The surface this binder covers is a shallow, largely hydrophobic face of a bacterial DUF1659 domain-containing protein. It consists of one side of a helix, the strands beside it and the adjoining loops, with acidic residues and a lysine toward one end. The binder is a helical miniprotein of 87 residues. Every structure and every effect we discuss comes from a computed prediction of the interface, and none is measured.

The target's sequence is: MAVSKTPVTSSIRLSLVTGLDTQGAPILKQTNLSNVKSNALDQDLFDVANALVGLQEYSVHKIQRLDTAELIEMV

The starting binder is: DEEEEKFEKAGKVLIKLAKSGDFELAMIFVEYLMELVESPGARRAAERALEKLTEMAEKGGDEEDIKELEEGIEEFVEELKKEPKLR

Backbone model:
Amino acid sequence: MAVSKTPVTSSIRLSLVTGLDTQGAPILKQTNLSNVKSNALDQDLFDVANALVGLQEYSVHKIQRLDTAELIEMV
Amino acid sequence: DEEEEKFEKAGKVLIKLAKSGDFELAMIFVEYLMELVESPGARRAAERALEKLTEMAEKGGDEEDIKELEEGIEEFVEELKKEPKLR
């Protein structure tokens, strides 16, 4: 018996630094691009995210790819 | 100028995605950019780009479709440069 992972969907999460709290930690705002096909290339997602970072004034904290998958028992 | 280069980069990414056949990612990107604009000209240019991308995603795009899309994206980029929110 084996289990396989079946990709379902992906998204880009862009975390931006909008300020600092009273303890000096970054205050983050997240923006997502959802419903990306699971087979989208990392380079293409990164290029999109970088273009978006360049269009706004906040510093980028993280650019993340989130992948959702289904676990299926193979018979 | 560095200030205008950011809009040109966005346009280049859109054209790259379309030429590689990734019309759905290009559409997601245009939809996101459309949320950042408020001028009617920029919105109309974005809507025209989305319509063309949707057509190409459904039917496939030939070289004429790609060229037409490139012209539409260039128009959208020019409208983005005028958008006051995107300083």

At the start, the binder's first helix lies along the target's helix, with Lys6 and Phe7 on target Leu55, Val13 on target Asp47 and Val48, and Lys16 paired with target Asp44 and Asp47. The second helix lays Leu25, Ile28, Phe29 and Tyr32 across the hydrophobic face, while Glu24 reaches target Lys37. We compare each mutant with the best design so far, which we call the template.

We begin with tyrosine in place of both Leu25 and Phe29, and isoleucine in place of Leu86. This mutant ranks far worse. In the template, Leu25 and Phe29 meet largely nonpolar surface around target Val48, whereas Leu86 only grazes the target. Extra bulk and hydroxyl groups may fit poorly there, but the model cannot place the mutant reliably, so we have no new contacts to inspect.

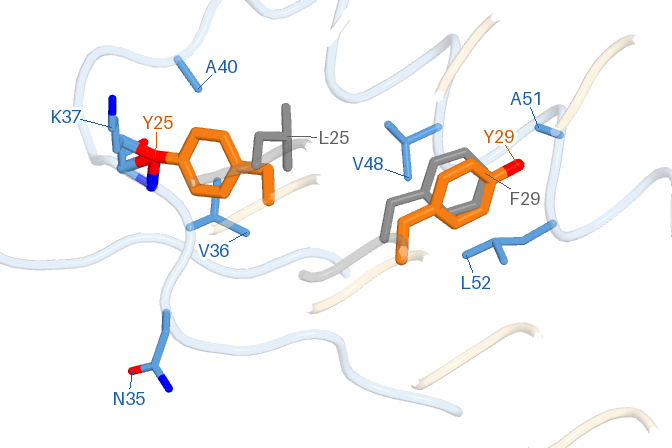
Tyrosine in place of Leu25 and Phe29 near target Val36, Val48 and Leu52, with old side chains gray, new ones orange and target residues blue. Only one of the repeated predictions is pictured each time, with dashes for its possible hydrogen bonds; the discussion ignores those that don't recur across predictions.

Next comes methionine in place of Lys16, arginine in place of Glu24 and isoleucine in place of Phe29. The result ranks far worse, again with no dependable binding arrangement. The edits remove the charges that paired with target Asp44, Asp47 and Lys37, and take a ring off the target's helix. Any of these could be responsible.

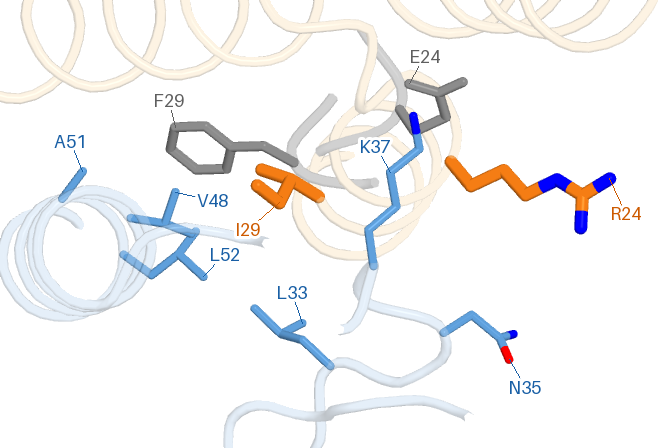
Isoleucine in place of Phe29 and arginine in place of Glu24, with target Lys37, Val48 and Leu52.

Leucine in place of Lys6, on its own, ranks far worse. The lysine lies against target Gly54 and Leu55; the leucine keeps only Gly54, while binder Leu36 picks up Leu55. Perhaps lysine's long, flexible chain suits this edge better, though so small a change in contacts hardly explains so large a fall.

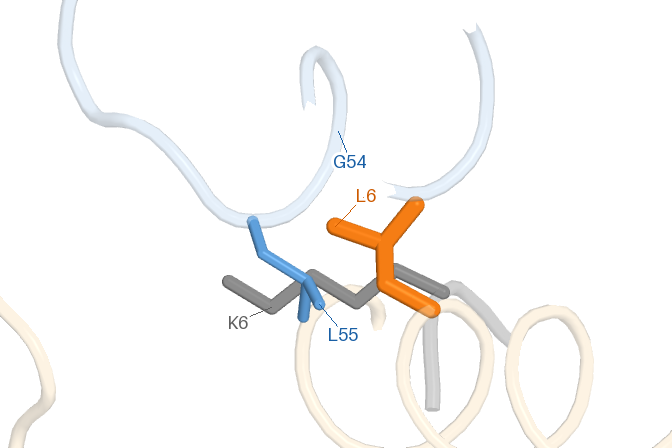
Leucine in place of Lys6, beside target Gly54 and Leu55.

With aspartate in place of Glu24, histidine in place of Thr54 and asparagine in place of Ala57, the mutant ranks better and becomes the template. The shorter acid keeps both the packing and the salt bridge with target Lys37. The other edits, in the third helix, make no lasting contact with the target, so the contacts leave the gain unexplained.

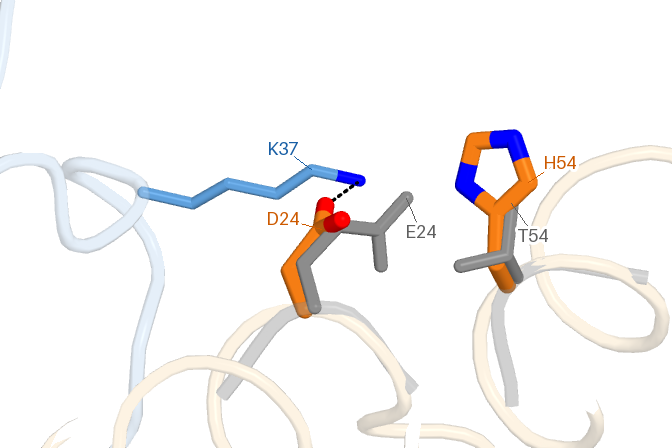
Aspartate in place of Glu24 and histidine in place of Thr54, with target Lys37.

Now we put tyrosine in place of Phe29, methionine in place of Tyr32, and phenylalanine in place of both Leu33 and Leu86. This combination ranks worse. Tyr29 keeps the old ring's partners, but Met32 cannot make the tyrosine's hydrogen bond to target Thr31. Phe33 presses on target Leu55, and Phe86 stays clear. Meanwhile, binder Lys6 and Lys9 lose contacts with the target's helix, suggesting that the added bulk nudges the first helix away.

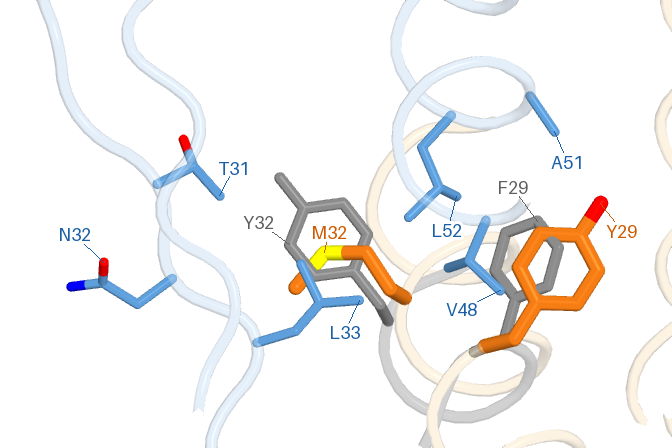
Methionine in place of Tyr32 and tyrosine in place of Phe29, with target Thr31, Leu33, Val48 and Leu52.

Take serine in place of Asp1, lysine in place of Glu64, isoleucine in place of Val77 and glutamine in place of Arg87. Together they rank better, and we carry them all forward. These positions lie at the chain ends and in the fourth helix, and none touches the target steadily before or after. An effect on the binder's fold or overall charge is possible, but the contacts offer no answer.

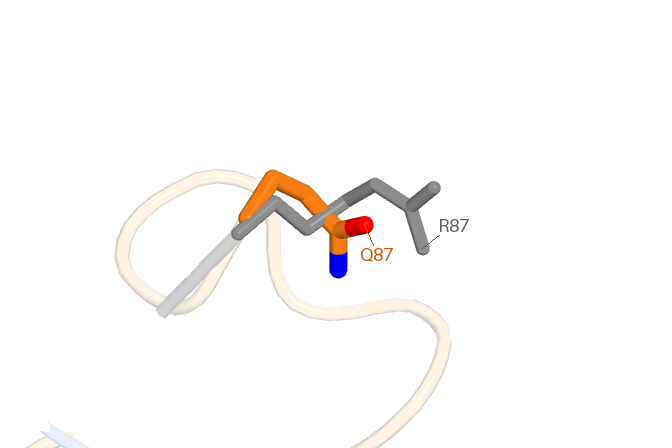
Glutamine in place of Arg87, with no target residue near enough to be drawn.

The next mutant has tyrosine in place of Ala10, histidine in place of Lys16, isoleucine in place of Phe29 and methionine in place of Tyr32. It ranks far worse, and its position on the target is uncertain. Ala10 just brushes target Ala51 and Leu55, so a tyrosine may lack room. The mutant also gives up the lysine that paired with the target's aspartates, and the rings that covered target Leu52.

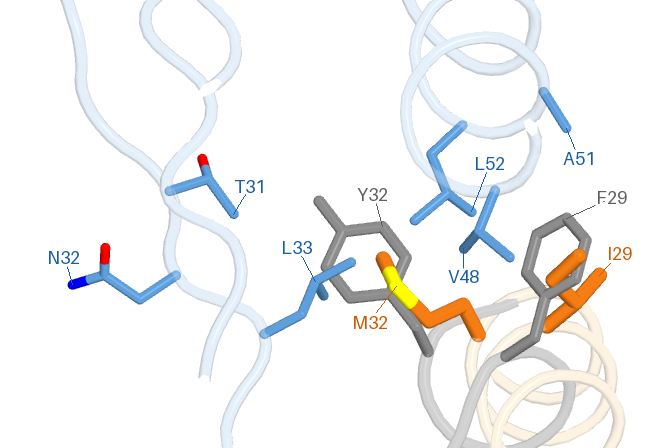
Methionine in place of Tyr32 and isoleucine in place of Phe29, near target Thr31, Leu33, Val48 and Leu52.

Proline in place of Lys9, tyrosine in place of both Lys16 and Phe29, and phenylalanine in place of Tyr32 give a mutant that ranks far worse. No trustworthy complex emerges. Proline tends to break helices, and here it replaces a residue resting on target Asn50 and Ala51. The charge at 16 and the hydroxyl at 32 also go, so we cannot single out a cause.

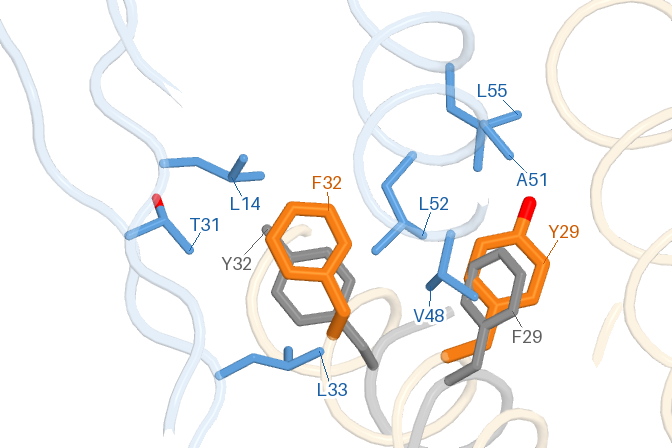
Phenylalanine in place of Tyr32 and tyrosine in place of Phe29, near target Thr31, Leu33, Val48 and Leu52.

Valine in place of binder Leu33 ranks better, and this is our new template. The leucine packed against target Leu52, while the valine only skims Leu52 and Leu55. Its neighbors gain, however: Phe29 reaches target Leu55, Tyr32 reaches target Leu14, and Asp24 hydrogen-bonds to the backbone of target Lys37. A smaller side chain probably lets the second helix settle more snugly. The costs are Asp24's salt bridge, Lys16's bridge to target Asp47 and Leu17's contact with target Asp44.

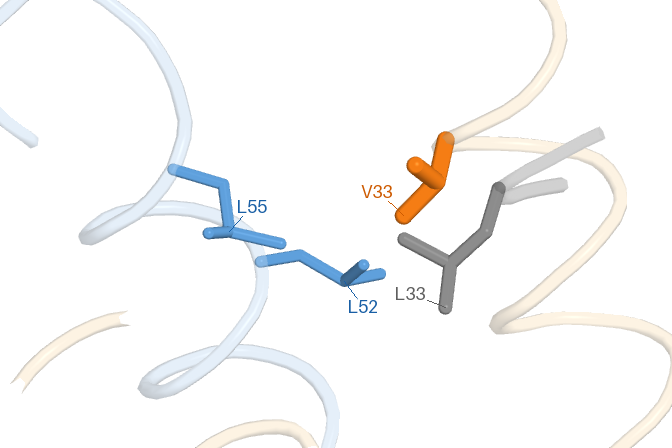
Valine in place of binder Leu33, beside target Leu52 and Leu55.

When we put proline in place of Phe7, alanine in place of both Asp22 and Tyr32, and asparagine in place of Phe29, the design ranks worse. Pro7 still touches target Leu55, and Ala22 removes a negative charge near target Asp44. But Asn29 holds only target Val48, and Ala32 falls short of target Leu14. The lost hydrophobic cover plausibly outweighs the contacts regained around the target's aspartates.

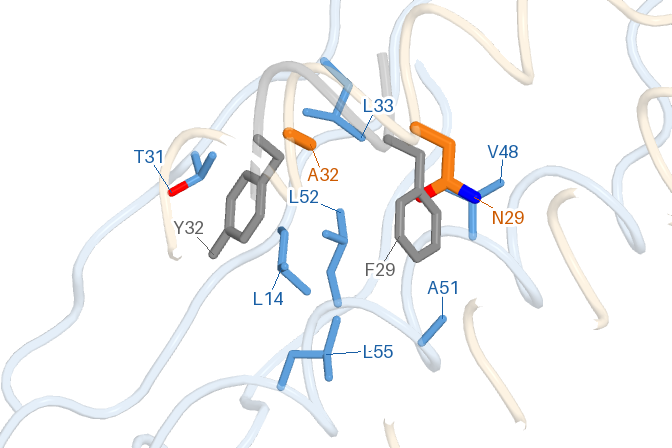
Alanine in place of Tyr32 and asparagine in place of Phe29, with target Leu14, Val48, Leu52 and Leu55.

Arginine in place of Lys9, lysine in place of Gly21 and glycine in place of Glu35 leave the ranking about level, so the template stays. Arginine, another long basic residue, rests on target Ala51 as lysine did. Positions 21 and 35 remain off the interface, and Val33's firmer contact with target Leu55 brings no evident benefit.

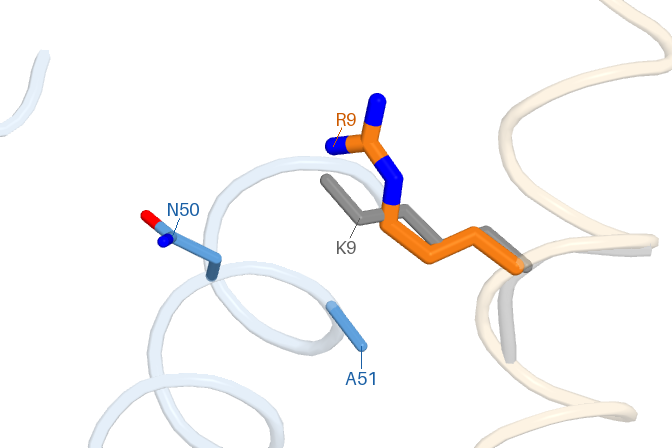
Arginine in place of Lys9, next to target Asn50 and Ala51.

Now consider methionine in place of Phe7, glutamine in place of Ala10, tyrosine in place of Phe29 and phenylalanine in place of Tyr32. This mutant ranks far worse. Met7 and Phe32 keep their predecessors' partners, and Gln10 adds a hydrogen bond to the backbone of target Ala51. Yet Tyr29 retains only target Leu52, and binder Lys6, Lys9 and Val13 each lose some packing. The larger, more polar residues at 10 and 29 may be wedging the helices apart.

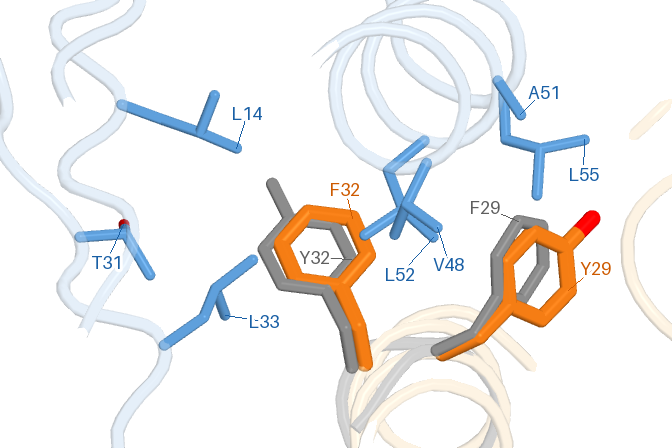
Phenylalanine in place of Tyr32 and tyrosine in place of Phe29, with target Leu14, Leu33, Leu52 and Leu55.

Tyrosine in place of Val33 ranks far worse. Locally it looks attractive, packing on target Leu52 and Leu55 and hydrogen-bonding to the backbone of target Leu52 and Gln56. But Lys6 leaves target Gly54, Lys9 leaves target Ala51, and Val13 slides from target Val48 to Ala51. The ring seems to make room for itself by displacing the first helix, much as phenylalanine may have done here.

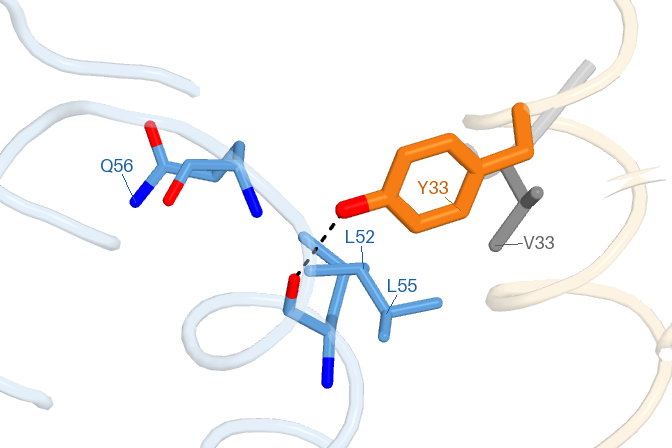
Tyrosine in place of Val33, with target Leu52, Leu55 and Gln56.

With isoleucine in place of Val37, glutamate in place of Asn57, alanine in place of Leu69 and leucine in place of Gly72, the ranking is essentially unchanged, and we keep the template. Glu57 forms a salt bridge with target Lys37, which the asparagine merely grazed; the other edited positions stay off the target. Binder Leu17 and Leu25 gain packing while Phe29 loses target Leu55, so gains and losses may cancel.

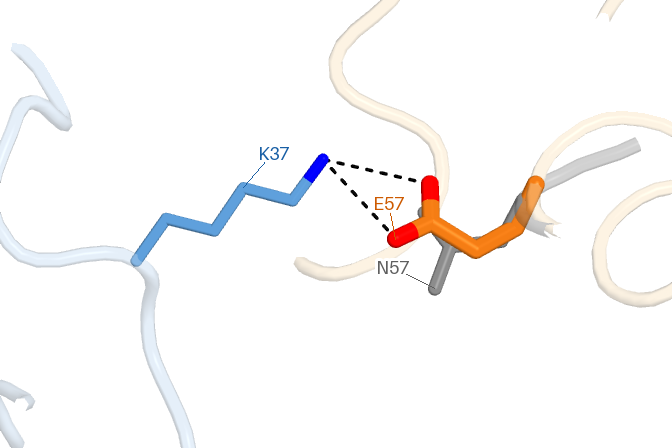
Glutamate in place of Asn57, with target Lys37.

Aspartate in place of Leu25 ranks far worse. The leucine sat against target Val36 and Leu45. The aspartate keeps Val36 but abandons Leu45, turning to hydrogen-bond with the backbone of target Lys37, and the binder shifts on the target. A charge is probably unwelcome on this greasy spot, especially with target Asp44 nearby.

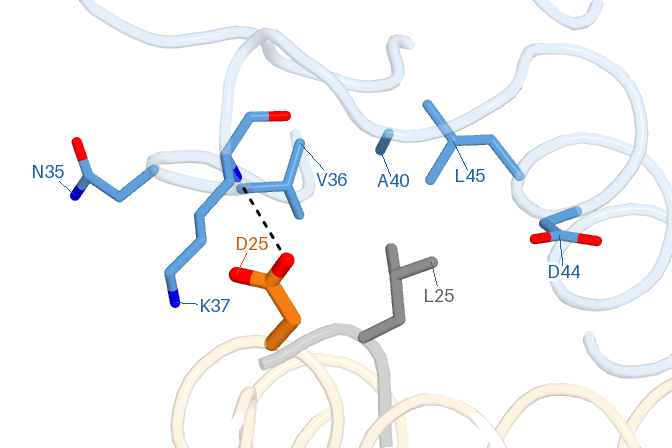
Aspartate in place of Leu25, among target Val36, Lys37, Asp44 and Leu45.

Methionine in place of Ala10, asparagine in place of Asp22 and proline in place of Phe29 together rank far worse. Met10 packs on target Ala51 and Leu55, and Asn22 removes the like charge near target Asp44. Pro29, however, touches only target Val48, and binder Lys6, Lys9 and Val13 all lose contacts. Losing the ring, and perhaps kinking the second helix, is a likely contributor.

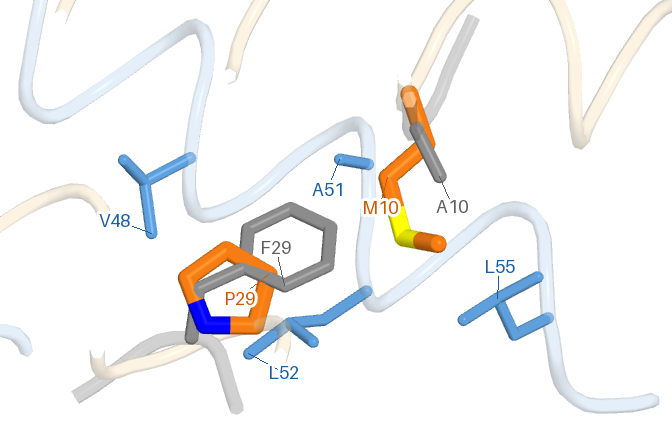
Proline in place of Phe29 and methionine in place of Ala10, with target Val48, Ala51, Leu52 and Leu55.

Our best design, then, is the template that introduced Val33, and it also carries Ser1, Asp24, His54, Asn57, Lys64, Ile77 and Gln87. It ranks far better than the start, with a confidently predicted interface.

Its sequence is: SEEEEKFEKAGKVLIKLAKSGDFDLAMIFVEYVMELVESPGARRAAERALEKLHEMNEKGGDEKDIKELEEGIEEFIEELKKEPKLQ

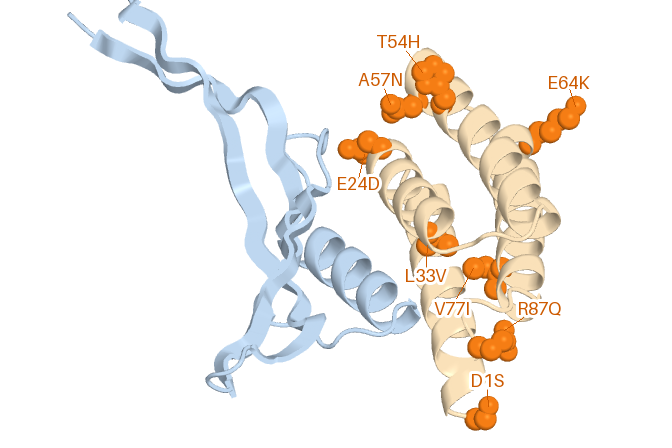
The final complex, with the target pale blue, the binder pale orange and side chains that differ from the start as orange spheres.

So what does this target want? The predictions favor a hydrophobic stripe on the binder's second helix: Leu25 on target Val36 and Leu45, Ile28 on target Leu33 and Val36, Phe29 across target Val48, Ala51, Leu52 and Leu55, Tyr32 on target Leu14, Leu33 and Leu52, and Leu36 on target Leu55 and Gln56. Every mutant that replaces Phe29 ranks worse, although that edit never comes alone. Position 33 does best with the small valine.

Around this stripe, the predictions favor a closely seated first helix, with lysine at 6, lysine or arginine at 9, and Phe7 and Val13 against the target's helix. The best design also keeps Lys16 facing target Asp44 and an acid at 24 beside target Lys37. They argue against an acid at 25, leucine at 6 and a ring at 33, and, less directly, against bulk at 10 and proline in the contacting helices. In these models, a new hydrogen bond is seldom worth disturbing the packing around it.